Designing a minibinder for a bacterial virulence factor domain

The target is a bacterial virulence factor domain-containing protein, possibly just one domain of it. The site spans a helical face, including D38, M42 and Y52, an adjoining loop with I47, and strands carrying R19, K26 and W56.

Target sequence: MSEYQIMRWREIPSMVIARKGETTIKVMLESRFQEAIDEAAMRLGAIDADAYTSGWNRDPWVEADDSPDVLASRITQELEEDLSVEKLEALLNNIGEK

The 75-residue binder meets this site through its second and third helices and the loop between them.

Starting binder: DDDDDDEILDLIFRVARILLKRVKRRLKGRKDERIKIRVMRFFVFLILMVVDDDDEEDIKRALRRMAEIVDEVLR

Backbone model:
Amino acid sequence: MSEYQIMRWREIPSMVIARKGETTIKVMLESRFQEAIDEAAMRLGAIDADAYTSGWNRDPWVEADDSPDVLASRITQELEEDLSVEKLEALLNNIGEK
Amino acid sequence: DDDDDDEILDLIFRVARILLKRVKRRLKGRKDERIKIRVMRFFVFLILMVVDDDDEEDIKRALRRMAEIVDEVLR
Repeated sequence: MSEYQIMRWREIPSMVIARKGETTIKVMLESRFQEAIDEAAMRLGAIDADAYTSGWNRDPWVEADDSPDVLASRITQELEEDLSVEKLEALLNNIGEK
Repeated sequence: DDDDDDEILDLIFRVARILLKRVKRRLKGRKDERIKIRVMRFFVFLILMVVDDDDEEDIKRALRRMAEIVDEVLR
């Protein structure tokens, strides 16, 4: 069984990590996610060392049947399809209010 | 194997200081918080590629050190 986890800054996904045995595959989401993370940090004023570092977190590992490279690609694609430009903007608008 | 990771992290931190000083010169005293954040994110990704996924405390320590270097140099 392979397993994957999503790495996020606050609520915004940034990278998918998938592994099986000693094989690990890491895939970055599209640049719009990385830019959304930068924008979120700006809006929250989370720009010093402690504040910015505290935003990075990892989801729990999730088991899946695919090989790690297929798994990382599939989860990345699902995240990118599910989180449209409009949904990312909604996340950004709400992140400042928390 | 762990010794190789530590040597690579030390290299990343040394390179980070050099690149950040060059970025600071290009800003010519301006503070562009967006550029600072982008640089921090870039080095976070480099650290994440190197550090073992099973060692969460080492990841946190490396990320904190990187952010401190960024704050120190760009201040």

All structures and outcomes here are computed, not measured. Each round mutates the running best, initially this starting binder, and is compared with it. Residues belong to the binder unless marked as the target's.

Problem 1. R34 forms a salt bridge with target E39, while third-helix E56, L63 and A67 lie near target R58, W56 and A49, respectively. Is R34S+E56L+L63R+A67G expected to increase affinity?

Solution. No; a large decrease is expected, and no reliable bound structure emerges. Losing the bridge may contribute, as may helix-loosening glycine.

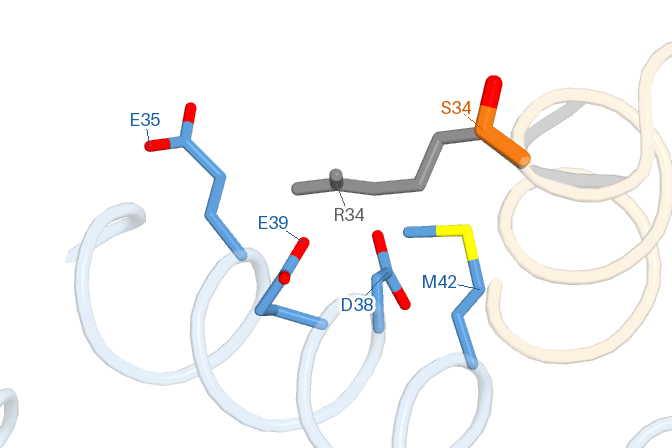
R34S near target E39 and M42, with the old side chain gray, the new one orange and target residues blue. Throughout, dashed lines are the polar contacts of just the one model drawn; the text counts only contacts that most of the models share.

Problem 2. E33 touches target M42 and I47, F45 lies against target M15, M28, Q34 and W56, D53 pairs with target K26, and E68 grazes target A49. Is E33D+F45Q+D53E+E68Q predicted to bind more tightly or more loosely?

Solution. More tightly, and it becomes the running best. Q45 hydrogen-bonds to target S14 and Q34, suggesting that this partly polar pocket suits an amide, though the mutation is not isolated. D33 keeps its neighbors, Q68 rests on target A49, and E53 loses the pairing.

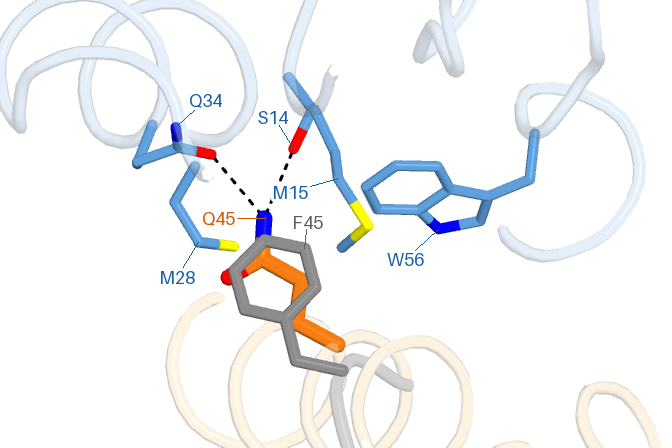
F45Q among target S14, M15, M28, Q34 and W56.

Problem 3. R34 bridges to target E39, L63 touches target W56, and A67 and D71 meet target A49, the latter by a hydrogen bond. Does R34Y+L63Y+A67R+D71E hold on as well in the prediction?

Solution. No, it holds on less well. R67 gains a salt bridge with target D50, but the E39 bridge and A49 hydrogen bond disappear, perhaps outweighing it.

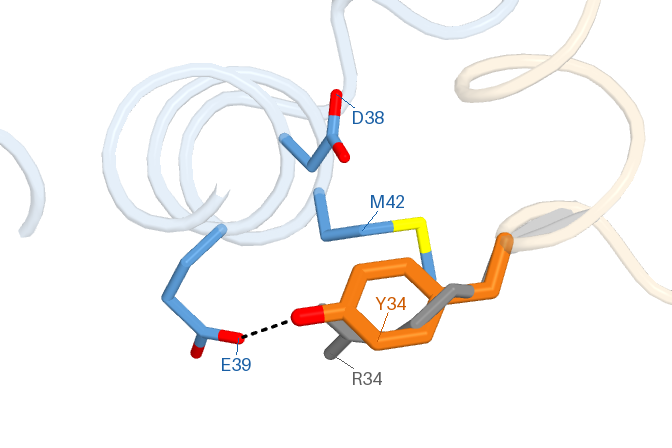
R34Y beside target D38, E39 and M42.

Problem 4. D33, in the second helix, rests against target M42 and I47. What would you expect from D33E?

Solution. Expect roughly unchanged binding, so D33 stays. Glutamate touches the same residues, suggesting that round 2 owes its gain to the other mutations.

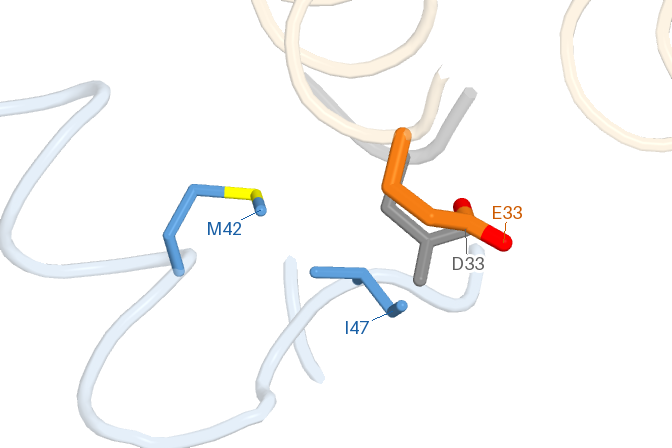
D33E beside target M42 and I47.

Problem 5. I37 nestles among target D38, A41, I47 and Y52, and M49 against target M15, K26 and M28. E53 grazes target R58, and A67 touches target A49. Is I37V+M49Q+E53T+A67P expected to increase affinity?

Solution. No; a decrease is expected. V37 trades target Y52 for M42, and Q49 leaves both target methionines. That lost nonpolar contact, or proline straining the third helix, could be responsible.

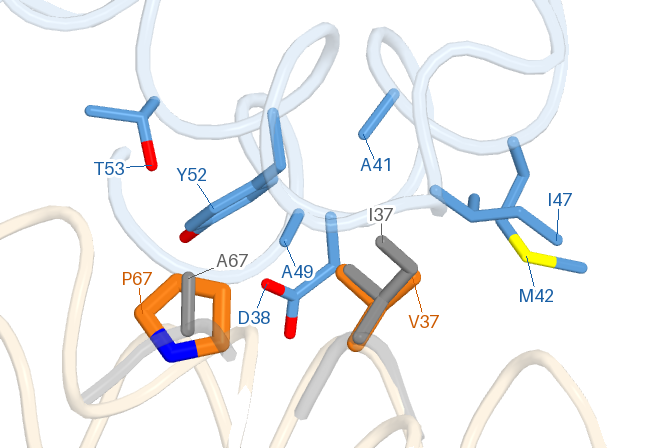
I37V and A67P with target A41, M42, I47, A49 and Y52.

Problem 6. R41 bridges to target D38 and hydrogen-bonds to the backbone of target Q34. D33, L63 and D71 meet target M42, W56 and A49, respectively. Is D33E+R41K+L63V+D71S predicted to bind more tightly or more loosely?

Solution. More loosely. K41 keeps the bridge but loses its hydrogen bonds, V63 leaves target W56, and S71 loses its bond to target A49. Since D33E alone changes little, these losses are likelier causes.

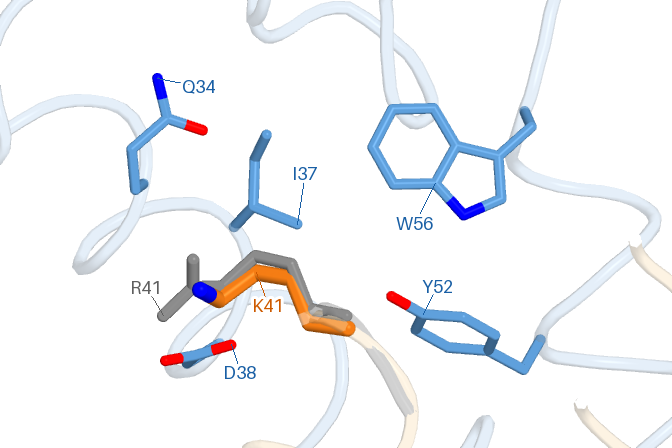
R41K beside target Q34, I37 and D38.

Problem 7. R34 and R64 pair with target E39 and D50, I37 sits against target A41 and I47, and M49 touches target M15 and M28. Does R34K+I37R+M49Q+R64K hold on as well in the prediction?

Solution. No, far less well, with no dependable docking. Forcing a long, charged arginine into the largely nonpolar space around position 37 is one plausible cause.

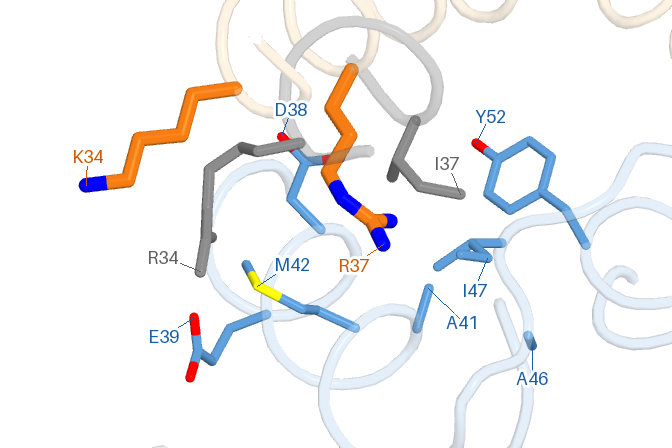
I37R and R34K near target D38, E39, M42 and I47.

Problem 8. V44, in the second helix, leans on target W56. What would you expect from V44A?

Solution. Expect stronger binding; A44 is carried forward. Alanine still touches the tryptophan, while E53 gains a backbone hydrogen bond with target R58 and K60 bonds to the backbone of target T53 and W56. The smaller side chain may let the binder settle closer.

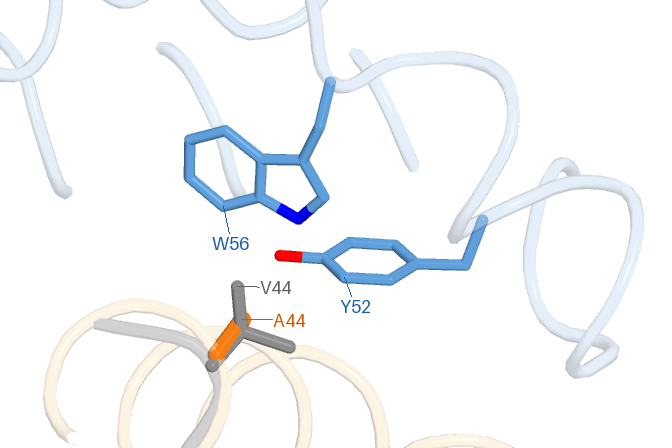
V44A beside target Y52 and W56.

Problem 9. I37 touches target D38, A41, I47 and Y52, while third-helix D58 has no lasting target contact. Is I37V+D58K expected to increase affinity?

Solution. Yes, an increase is expected, and both are kept. V37 again exchanges target Y52 for M42, and E53 now reaches target I17 and R19. K58 stays clear of the target, so any effect from it is probably indirect. Valine's presence here suggests that round 5 suffered from its other mutations.

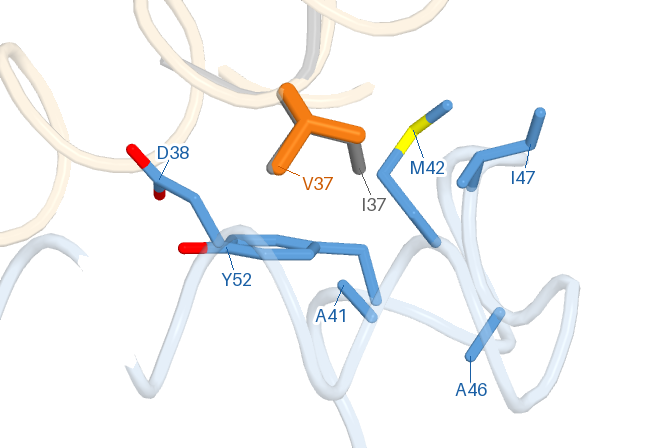
I37V among target A41, M42, I47 and Y52.

Problem 10. A44 and L63 both touch target W56. Is A44S+L63F predicted to bind more tightly or more loosely?

Solution. More loosely, although S44 adds a hydrogen bond to that tryptophan and F63 still touches it. Burying a hydroxyl or fitting a larger ring may carry a cost, but the contacts do not settle it.

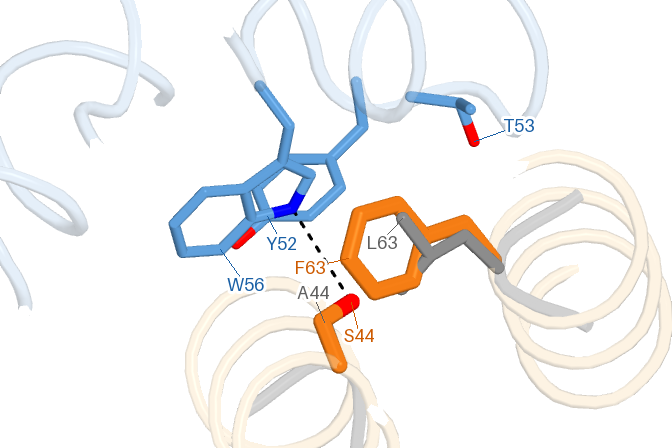
L63F and A44S around target Y52, T53 and W56.

Problem 11. In the loop, V51 makes a backbone hydrogen bond with target K26, and E53 and D54 pair with target R19. L63 touches target W56. Does V51Y+E53L+D54I+L63I hold on as well in the prediction?

Solution. No, far less well. Y51 keeps the backbone bond, but both salt bridges vanish and I63 shifts to target T53. Greasy side chains probably suit this positively charged patch poorly.

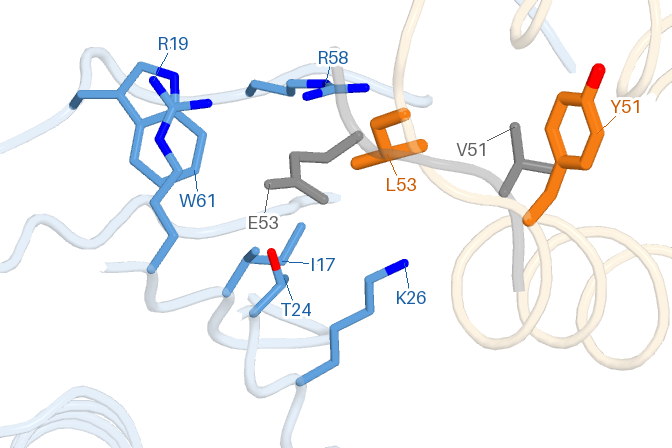
E53L and V51Y near target I17, R19, K26 and R58.

Problem 12. M40 lies against target Y52, and E56 only brushes target R58. What would you expect from M40F+E56D?

Solution. Expect roughly unchanged binding; neither is kept. F40 also reaches target I47, D48 and A49, and D56 bridges to target R58, but E53 loses target I17 and R19. The gains and losses may cancel.

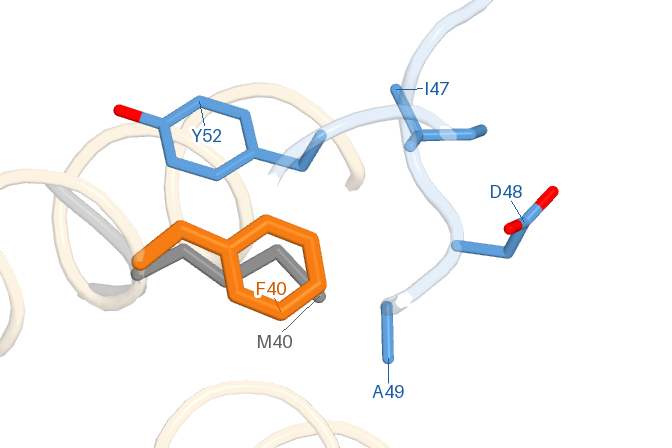
M40F beside target I47, D48, A49 and Y52.

Problem 13. R41, E53 and R64 form salt bridges with target D38, R19 and D50, respectively, and L63 touches target W56. Is R41E+E53D+L63F+R64K expected to increase affinity?

Solution. No; a large decrease is expected. E41 puts negative charge beside target D38, so repulsion is a likely contributor. D53 switches to target K26, while K64 keeps its bridge.

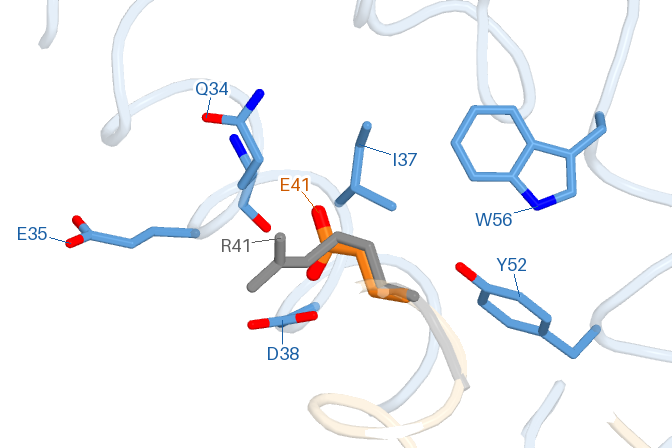
R41E near target Q34, I37 and D38.

Problem 14. R38, in the second helix, only skims target E35 and D38. Is R38S predicted to bind more tightly or more loosely?

Solution. Neither; it is predicted to bind about as well, and R38 stays. Serine merely grazes target D38, so this position appears peripheral.

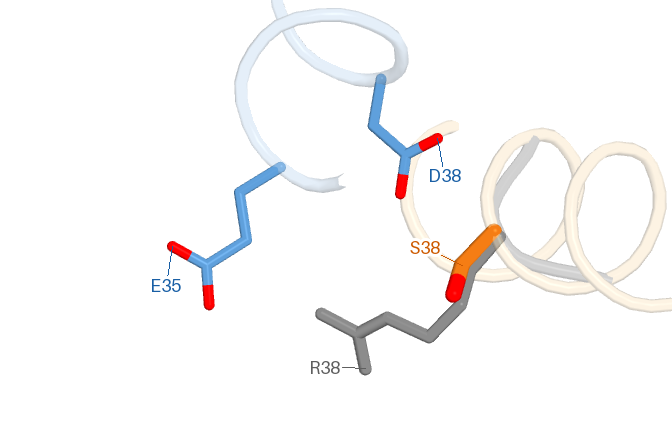
R38S near target E35 and D38.

Problem 15. K36 hydrogen-bonds to the backbone of target I47, and E53 engages target I17, R19, R58 and W61. Does K36L+E53D hold on as well in the prediction?

Solution. No, it holds on less well. Leucine cannot supply lysine's hydrogen bond, and the shorter D53 only brushes target R58. Either loss could matter.

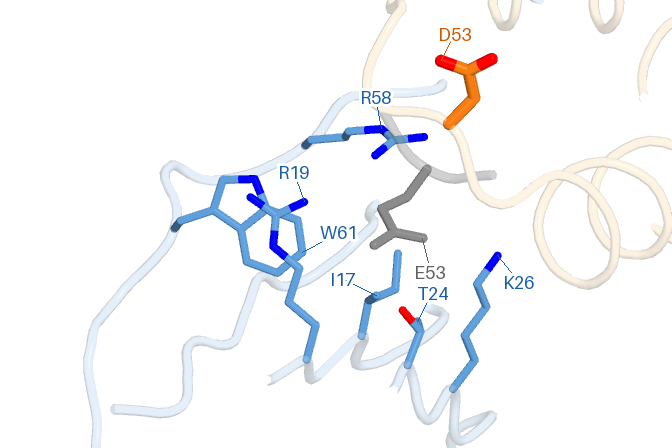
E53D near target I17, R19, R58 and W61.

Problem 16. L63 touches target W56, and neighboring R64 pairs with target D50. What would you expect from L63F+R64K?

Solution. Expect weaker binding. F63 adds contact with target T53, but K64 loses the salt bridge. Every variant carrying F63 fares worse, which casts suspicion on it, though it never appears alone.

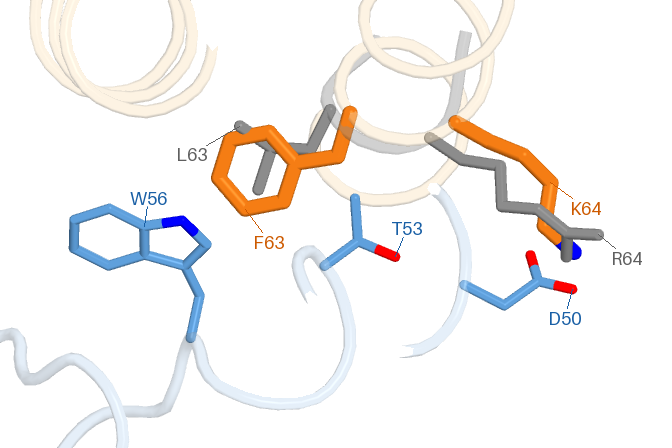
L63F and R64K beside target D50, T53 and W56.

The overall best comes from round 9 and carries E33D+I37V+V44A+F45Q+D53E+D58K+E68Q. It is predicted to bind far better than the start, with a confidently modelled interface.

Final binder: DDDDDDEILDLIFRVARILLKRVKRRLKGRKDDRIKVRVMRFFAQLILMVVDEDDEEKIKRALRRMAQIVDEVLR

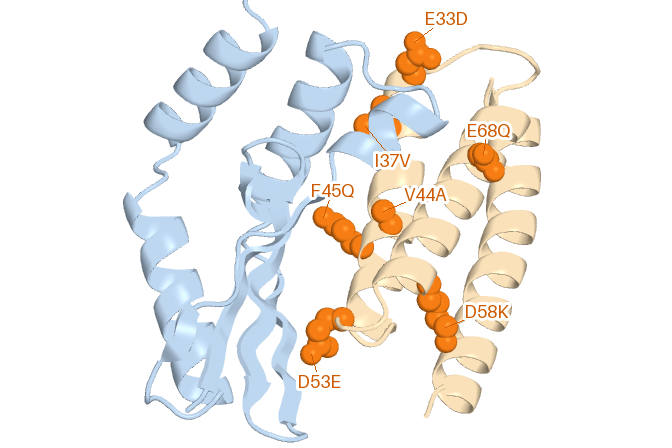
The final complex, with the target pale blue, the binder pale orange and side chains that differ from the start as orange spheres.

The predictions favor a second helix with a compact nonpolar residue at 37 against target A41, M42 and I47, alanine at 44 against target W56, and glutamine at 45 reaching target S14 and Q34. L48, M49 and L63 supply further nonpolar contact. Around these, the favored design sets arginines at 34, 41 and 64 against target E39, D38 and D50, acidic E53 and D54 against target R19, and K36 and D71 against the backbone of target I47 and A49. Positions 33 and 38 tolerate the changes tried. Although the evidence comes from combined mutations, the predictions argue against charge at 37, an acid at 41, greasy residues at 53 and 54, replacing L63, and glycine or proline at 67.